Researcher: How does the starting nanobody sit on its target, a bacterial putative Se/S carrier protein-like domain-containing protein?

Target: MVREGERVAIFNSIHRVMKAEKLLKGQGMVILLIPAPRDLHADCGLAIRYASADAVAVESSLREADLEPEEIHEKTAVGYSRLP

Starting binder: EVQLVESGGGLVQPGGSLRLSCAASGFTFSDSPLSWVRQAPGKGLEWIGRIYTGDIRAYNPSLKSLVTISRDNSKNTLYLQMNSLRAEDTATYYCATTLVDEALEEFIEYWGQGTTVTVSS

Predicted structure:
């Protein structure tokens, strides 16, 4: 379950999300591969969940590997907020 | 059982250097991110930095020039090197790790008891 202060990265293909998960786990990032939250309507059905405190490290690694997610959402007290 | 034990604290003069250690057990050390956090007397927690696998590090920008985080996977030990210490660096220093509980789909944070550093002339 995604908690306040966590982020969810949405990918447009199963291949990309699986590659991203493998990369991030290999780097010691604390992430979970989860079913995409229903509110976010992810095409591939899977998403990567991580703490906002790790966002710089996680998101930099994805960018360097050309695995930028299509969307990033942050869980707030009132629901998901899409980040730029 | 996850355990983190900090050591190396003590009294040091301004301008001095100190290396803190954090001995870890009860989890796969090399696969986990490890953090240093400090708390000065009467103040809130201040994040110092975190180290990931592959020498990926993130530091508090205000402390980046004064500290270096490293680890020795063969000894399951995390280190904090501090240089040019000032009175404002007086604090209790904690190490921490975050583990994934896959069954509960939760991130669980574990902390040590802390080691105290006093910077005083």
């Amino acid at each position: 379950m995604v908690r306040e202060g966590e982020r969810v990265a949405i990918f447009n293909s199963i291949h990309r999300v699986m590659k991203a998960e493998k990369l991030l786990k290999g780097q010691g990032m604390v992430i979970l591969l989860i079913p995409a939250p229903r509110d976010l309507h992810a095409d591939c059905g899977l998403a990567i969940r991580y703490a906002s405190a790790d966002a710089v490290a996680v998101e930099s690694s994805l960018r360097e590997a050309d695995l930028e997610p299509e969307e990033i959402h942050e869980k707030t007290a009132v629901g998901y907020s899409r980040l730029p | 059982e996850v355990q983190l034990v900090e050591s190396g604290g003590g009294l040091v003069q301004p301008g001095g250097s100190l290396r803190l250690s954090c001995a870890a057990s009860g989890f796969t050390f090399s696969d986990s991110p490890l953090s240093w956090v400090r708390q000065a007397p009467g103040k809130g927690l201040e994040w110092i930095g975190r180290i990931y696998t592959g020498d990926i590090r993130a530091y508090n920008p205000s402390l980046k020039s004064l500290v270096t985080i490293s680890r020795d996977n063969s000894k399951n030990t995390l280190y904090l090197q501090m240089n040019s210490l000032r009175a404002e660096d007086t604090a209790t220093y904690y190490c921490a790790t975050t583990l994934v509980d896959e069954a509960l789909e939760e991130f669980i944070e574990y902390w040590g008891q802390g080691t105290t550093v006093t910077v005083s002339s």

Modeller: All structures and outcomes here are computed predictions, not assay measurements. Numbering is sequential along each chain, with no antibody scheme.

In CDR1, binder Pro33 rests on target Val30. In CDR2, Arg50 forms a salt bridge with target Asp54, while Tyr52, Thr53 and Ile56 gather around target Gln27, Met29 and Ala57. In CDR3, Thr98, Val100 and Phe107 cover the target's Val30 to Leu32 stretch, and Glu102, Glu105 and Glu106 meet basic target residues.

Researcher: The first trial combines p.Ser32Gln and p.Tyr52His. I need a binder at least as good as the reference, the best design so far. Does this clear that bar?

Modeller: No, it is predicted to fall short. Binder Ser32 only grazes target Gly28, but Tyr52 lies against target Met29, Asp54 and Ala57 and hydrogen-bonds to that aspartate. The variant has no reliable pose. Losing the tyrosine seems the likelier cost, though this trial cannot separate the replacements.

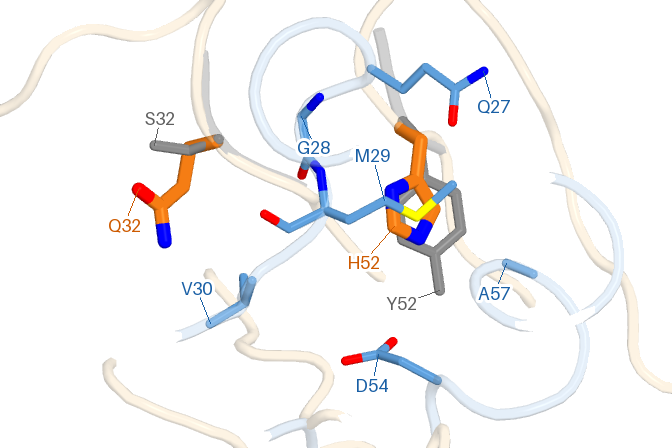
Replacements p.Ser32Gln and p.Tyr52His laid onto the reference pose, with old side chains gray, new ones orange, and target residues including Gly28, Met29 and Asp54 blue. Here and below, any dashes link polar atoms that lie close in one sampled model; the text counts only contacts that most of the models share.

Researcher: Would p.Glu106Tyr be preferred over the reference for engaging the target?

Modeller: No, the reference is predicted to bind better. Binder Glu106 makes salt bridges with target Arg3 and Arg49. The variant cannot be placed with confidence, but a neutral tyrosine presumably forfeits that charge pairing.

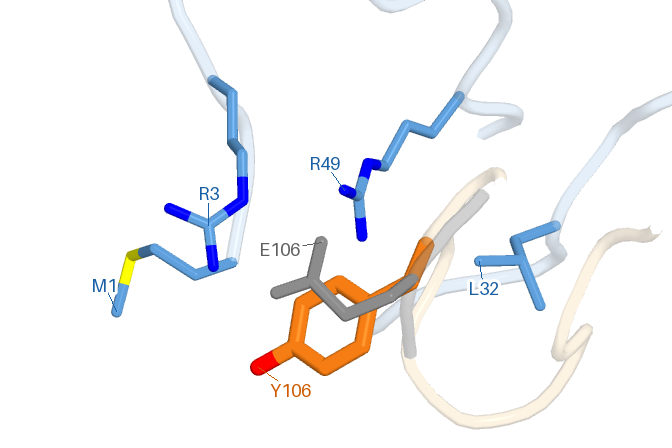
Replacement p.Glu106Tyr laid onto the reference pose, with target Arg3, Leu32 and Arg49.

Researcher: Up, down or flat: how does p.Val100Tyr affect binding?

Modeller: Down, in the prediction. Binder Val100 makes a nonpolar contact with target Leu32. Tyrosine may be too bulky there, although the variant's pose is too uncertain to tell.

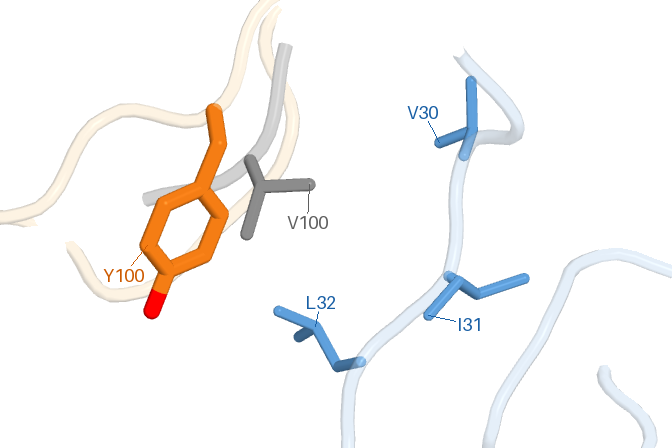
Replacement p.Val100Tyr, with target Val30, Ile31 and Leu32.

Researcher: Does p.Arg50Tyr at least match the reference?

Modeller: No, its predicted binding is weaker. Binder Arg50 pairs with the negative charge of target Asp54, which tyrosine cannot do. That probably explains the loss, though no dependable pose emerges.

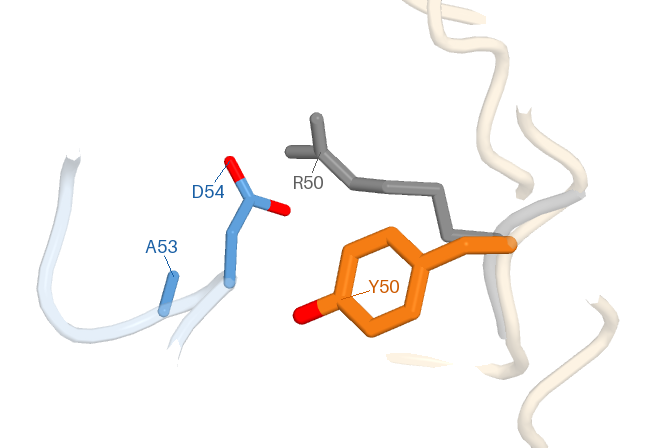
Replacement p.Arg50Tyr laid onto the reference pose, with target Ala53 and Asp54.

Researcher: Would p.Pro33Asn be preferred to the reference?

Modeller: No, the reference is expected to bind better. Binder Pro33 sits against target Val30, and the variant's placement is unresolved. A polar, more flexible asparagine may suit that nonpolar neighbour less well than proline's rigid ring.

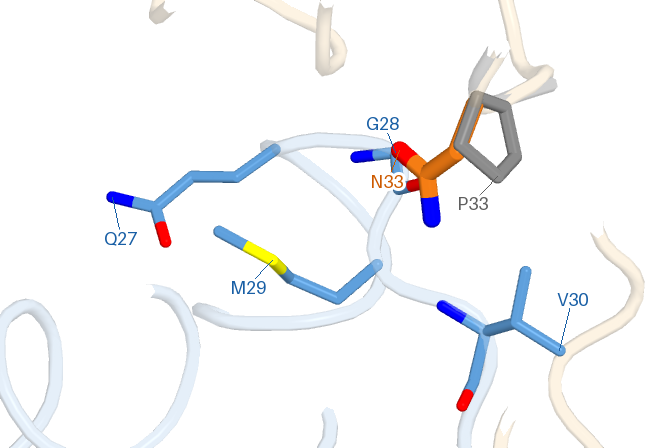
Replacement p.Pro33Asn laid onto the reference pose, with target Gln27 through Val30.

Researcher: Does binding go up, down or stay flat with p.Tyr52Gly?

Modeller: Down, as modelled. Glycine removes both the ring that lies against target Met29 and Ala57 and the hydroxyl available to target Asp54, and the variant has no trustworthy pose. As a lone replacement, it suggests binder Tyr52 matters in its own right.

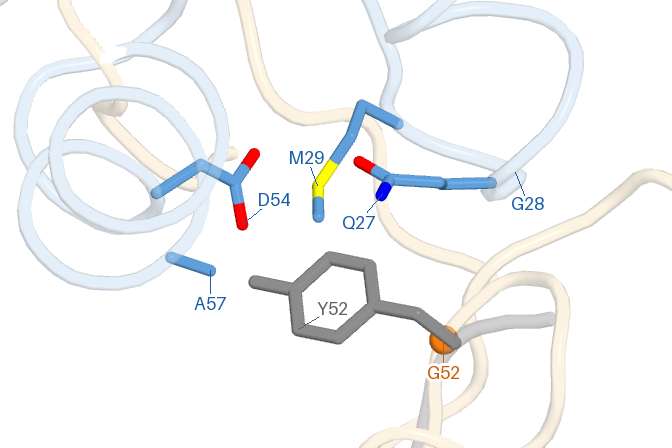
Replacement p.Tyr52Gly laid onto the reference pose, with target Met29, Asp54 and Ala57.

Researcher: Does p.Thr53Leu clear the bar set by the reference?

Modeller: Yes, and it is predicted to surpass it. Binder Thr53 touches target Gln27, and their backbones share a hydrogen bond. Leucine keeps both interactions and also reaches target Gly28, so the larger side chain plausibly covers the end of this helix better. This variant becomes the reference.

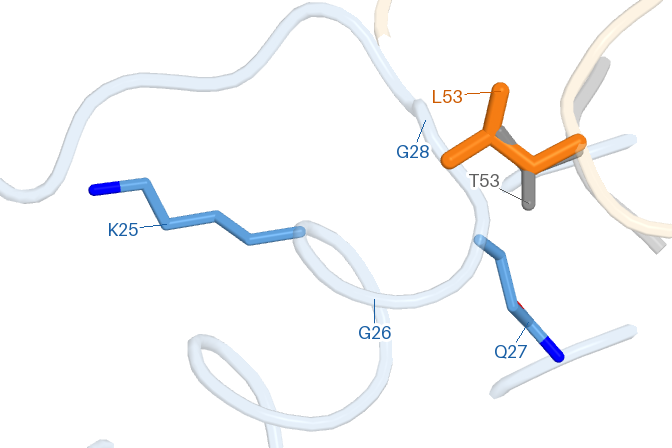
Replacement p.Thr53Leu, with target Lys25 through Gly28.

Researcher: Would adding p.Ile56Val be preferred over that reference?

Modeller: No, the reference has the better computed binding. Binder Ile56 leans on target Gln27 and Met29, whereas valine, one carbon shorter, holds no steady contact. The backbone hydrogen bond between binder Leu53 and target Gln27 also disappears, suggesting that isoleucine helps seat the loop.

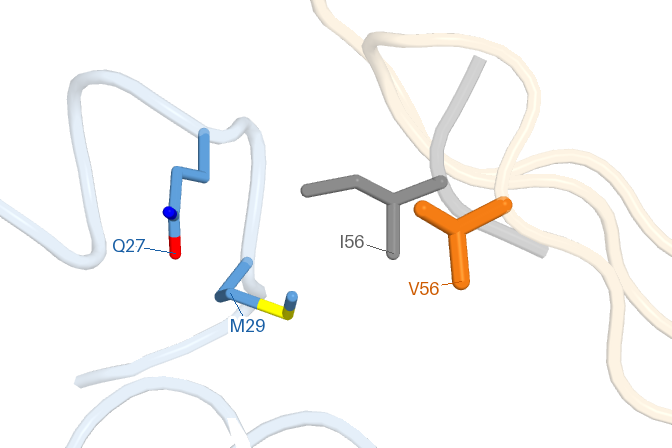
Replacement p.Ile56Val, with target Gln27 and Met29.

Researcher: Up, down or flat for p.Phe107Met?

Modeller: Down, by a large predicted margin. Binder Phe107 nestles among target Glu6, Val30, Ile31, Leu32, Arg49 and Tyr50. The variant has no convincing pose. Methionine is also hydrophobic, so the site probably needs the broad, rigid shape of the ring.

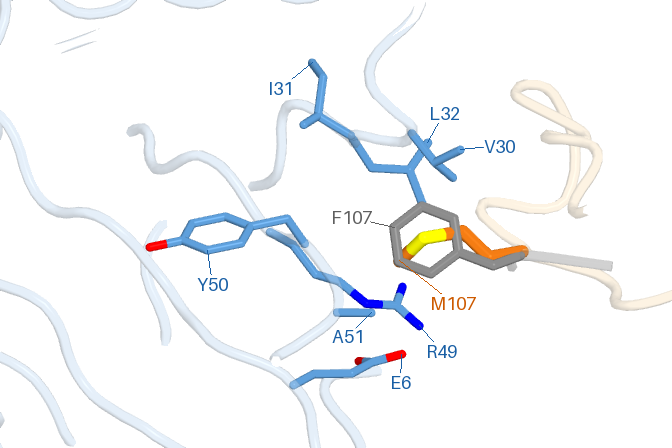
Replacement p.Phe107Met, with target Glu6, Val30 through Leu32, and Arg49 through Ala51.

Researcher: Is the variant with p.Ala58Val and p.Glu102Tyr at least as good as the reference?

Modeller: Yes, it is predicted to be better. Binder Ala58 has no lasting contact, while valine reaches Val56 and Ala57 on a target helix. At binder position 102, tyrosine trades the salt bridge with target Lys25 for contact with target Leu32. Added nonpolar packing may explain the gain, but neither replacement can be credited alone. Both are carried into the new reference.

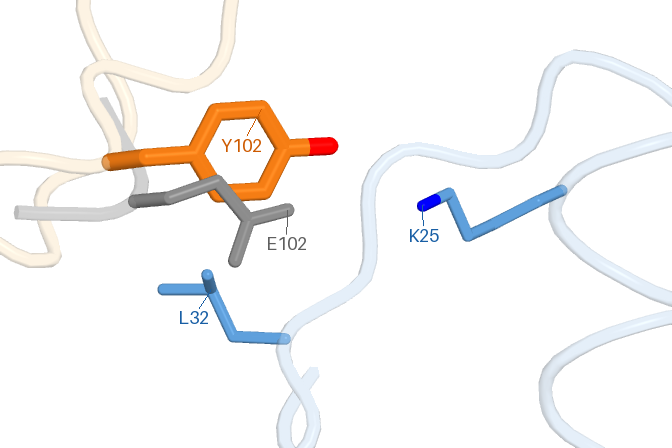
Replacement p.Glu102Tyr, with target Lys25 and Leu32.

Researcher: Would p.Gly54Lys be preferred for engaging the target?

Modeller: Yes, it is predicted to bind far better. Binder Gly54 has no stable contact, and lysine only brushes target Gly26, so the contacts do not explain a gain this large. Lys54 joins the reference.

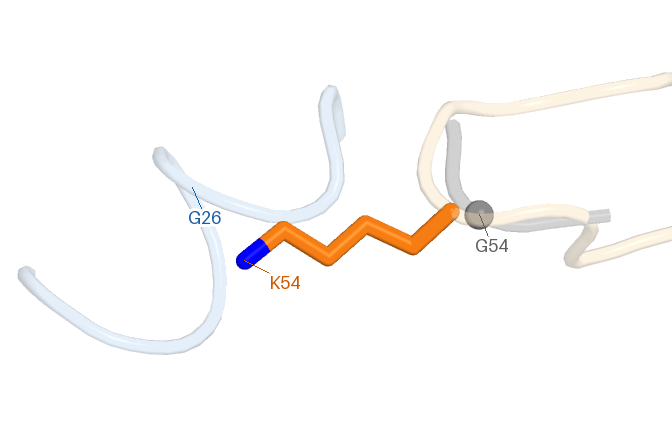
Replacement p.Gly54Lys, with target Gly26.

Researcher: How does p.Phe107Tyr move binding: up, down or flat?

Modeller: Sharply down, by prediction. Tyrosine still meets target Val30 and Leu32 and gains a hydrogen bond to the backbone of target Arg49, but loses the packing against target Glu6, Ile31, Arg49 and Tyr50. Accommodating the hydroxyl may shift the ring out of its snug fit.

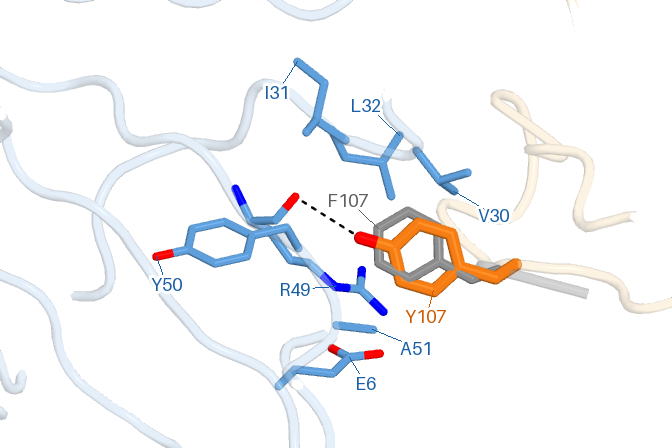
Replacement p.Phe107Tyr, with target Glu6, Val30 through Leu32, and Arg49 through Ala51.

Researcher: Does p.Ile56Arg meet the standard of the reference?

Modeller: No, its modelled binding falls far short. Arginine leaves target Gln27 and Met29 to lie against target Ala57, hydrogen-bonding to that residue's backbone and to target Ser60 and Ser61. Binder Arg50 gains packing with target Asp54, but binder Leu53 loses its backbone bond to target Gln27. The new contacts apparently cannot repay those lost.

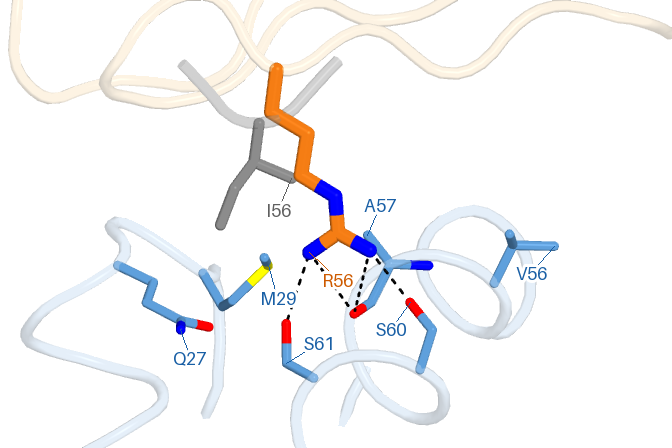
Replacement p.Ile56Arg, with target Gln27, Met29, Ala57, Ser60 and Ser61.

Researcher: Would p.Arg50Gln together with p.Phe107Tyr be preferred over the reference?

Modeller: No, the reference is predicted to bind far better. Glutamine lacks the charge for a salt bridge with target Asp54, and tyrosine alters the ring beside target Val30 and Leu32. No reliable pose emerges. Since p.Phe107Tyr alone is already very costly, the glutamine's share is unknown.

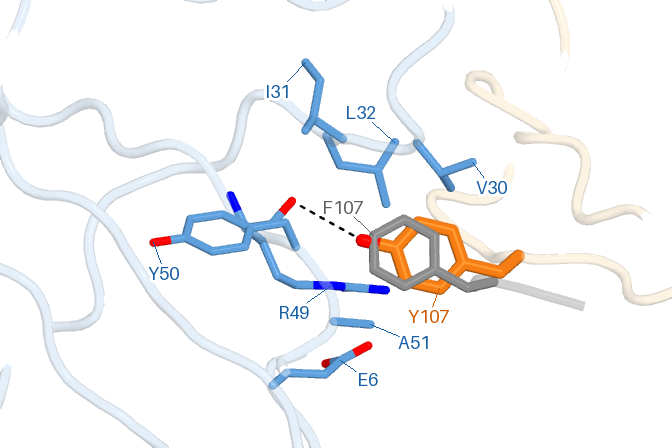
Replacement p.Phe107Tyr in the paired variant, with target residues including Val30, Leu32, Arg49 and Tyr50.

Researcher: Up, down or flat for p.Leu53Ile with p.Ile56Leu?

Modeller: Down, and the computed drop is large. Binder Ile53 still touches target Gln27 and Gly28 but lacks the backbone hydrogen bond, and binder Leu56 contacts target Ala57 instead of Gln27 and Met29. Binder Val58 loses target Ala57, while binder Val100 gains target Val30. Both replacements only move a branch, so shape seems to matter, though their effects cannot be separated.

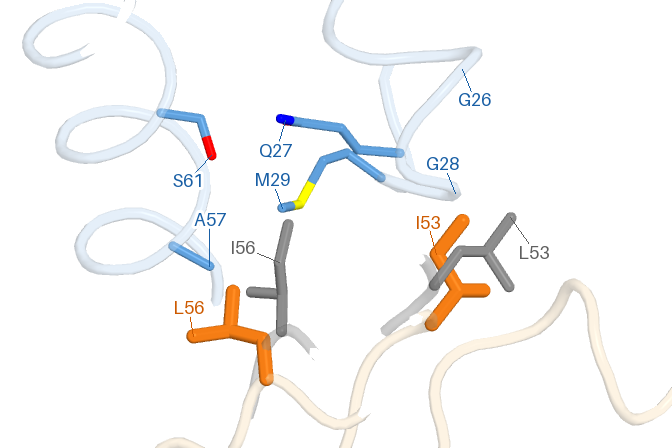
Replacements p.Leu53Ile and p.Ile56Leu, with target Gly26 through Met29, Ala57 and Ser61.

Researcher: Does p.Ile56Asn do at least as well as the reference?

Modeller: No, it is expected to bind far worse. Asparagine gives up target Gln27 and Met29 and finds no steady partner. Binder Leu53 again loses its backbone bond, and binder Val58 parts from target Ala57. A short polar side chain seems unable to brace the loop as isoleucine does.

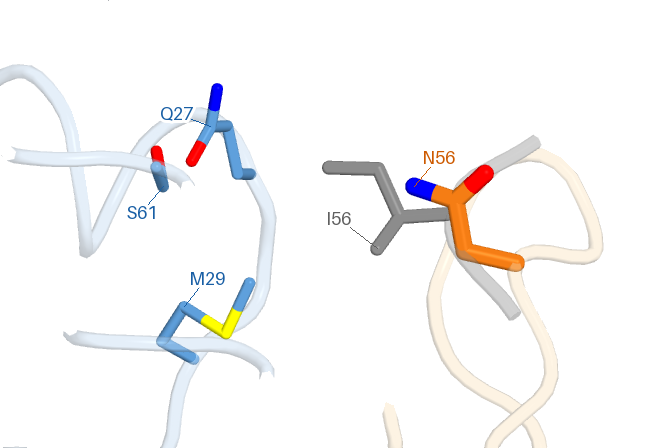
Replacement p.Ile56Asn, with target Gln27, Met29 and Ser61.

Researcher: Which design is best overall?

Modeller: The one carrying p.Thr53Leu, p.Gly54Lys, p.Ala58Val and p.Glu102Tyr. It is predicted to bind far better than the start, and its interface is modelled with confidence.

Final binder: EVQLVESGGGLVQPGGSLRLSCAASGFTFSDSPLSWVRQAPGKGLEWIGRIYLKDIRVYNPSLKSLVTISRDNSKNTLYLQMNSLRAEDTATYYCATTLVDYALEEFIEYWGQGTTVTVSS

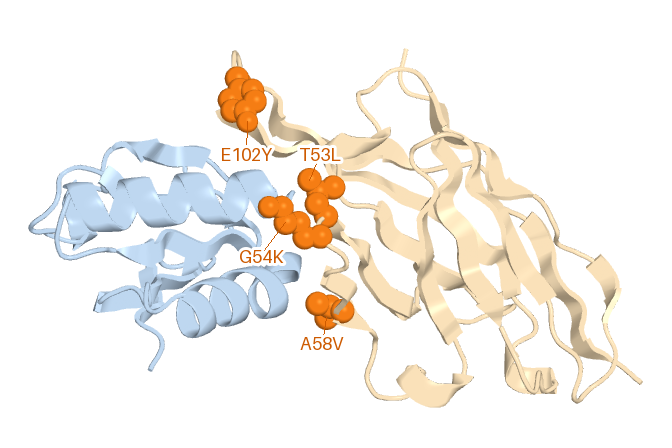
The whole final complex, target pale blue and binder pale orange, with side chains that differ from the start as orange spheres.

Researcher: What does this target want from a binder?

Modeller: The predictions favor closely fitted nonpolar side chains along target Gln27 to Leu32, flanked by charge pairs. On the binder, that means phenylalanine at 107, isoleucine at 56, compact Pro33 and Val100, and Leu53 with its backbone bond to target Gln27. Binder Arg50 and Tyr52 supply a positive charge and a hydrogen-bonding ring for target Asp54, while acidic Glu106 complements target Arg3 and Arg49. The predictions also favor binder Val58 and Tyr102 as a pair, and strongly favor Lys54, for reasons the contacts leave open.

They argue against trading the salt bridges at binder positions 50 and 106 for tyrosine, stripping the ring from 52, or putting a shorter or polar side chain at 56. Even a conservative replacement at 107 is predicted to be very costly, and new hydrogen bonds at 56 or 107 do not appear to make up for lost packing.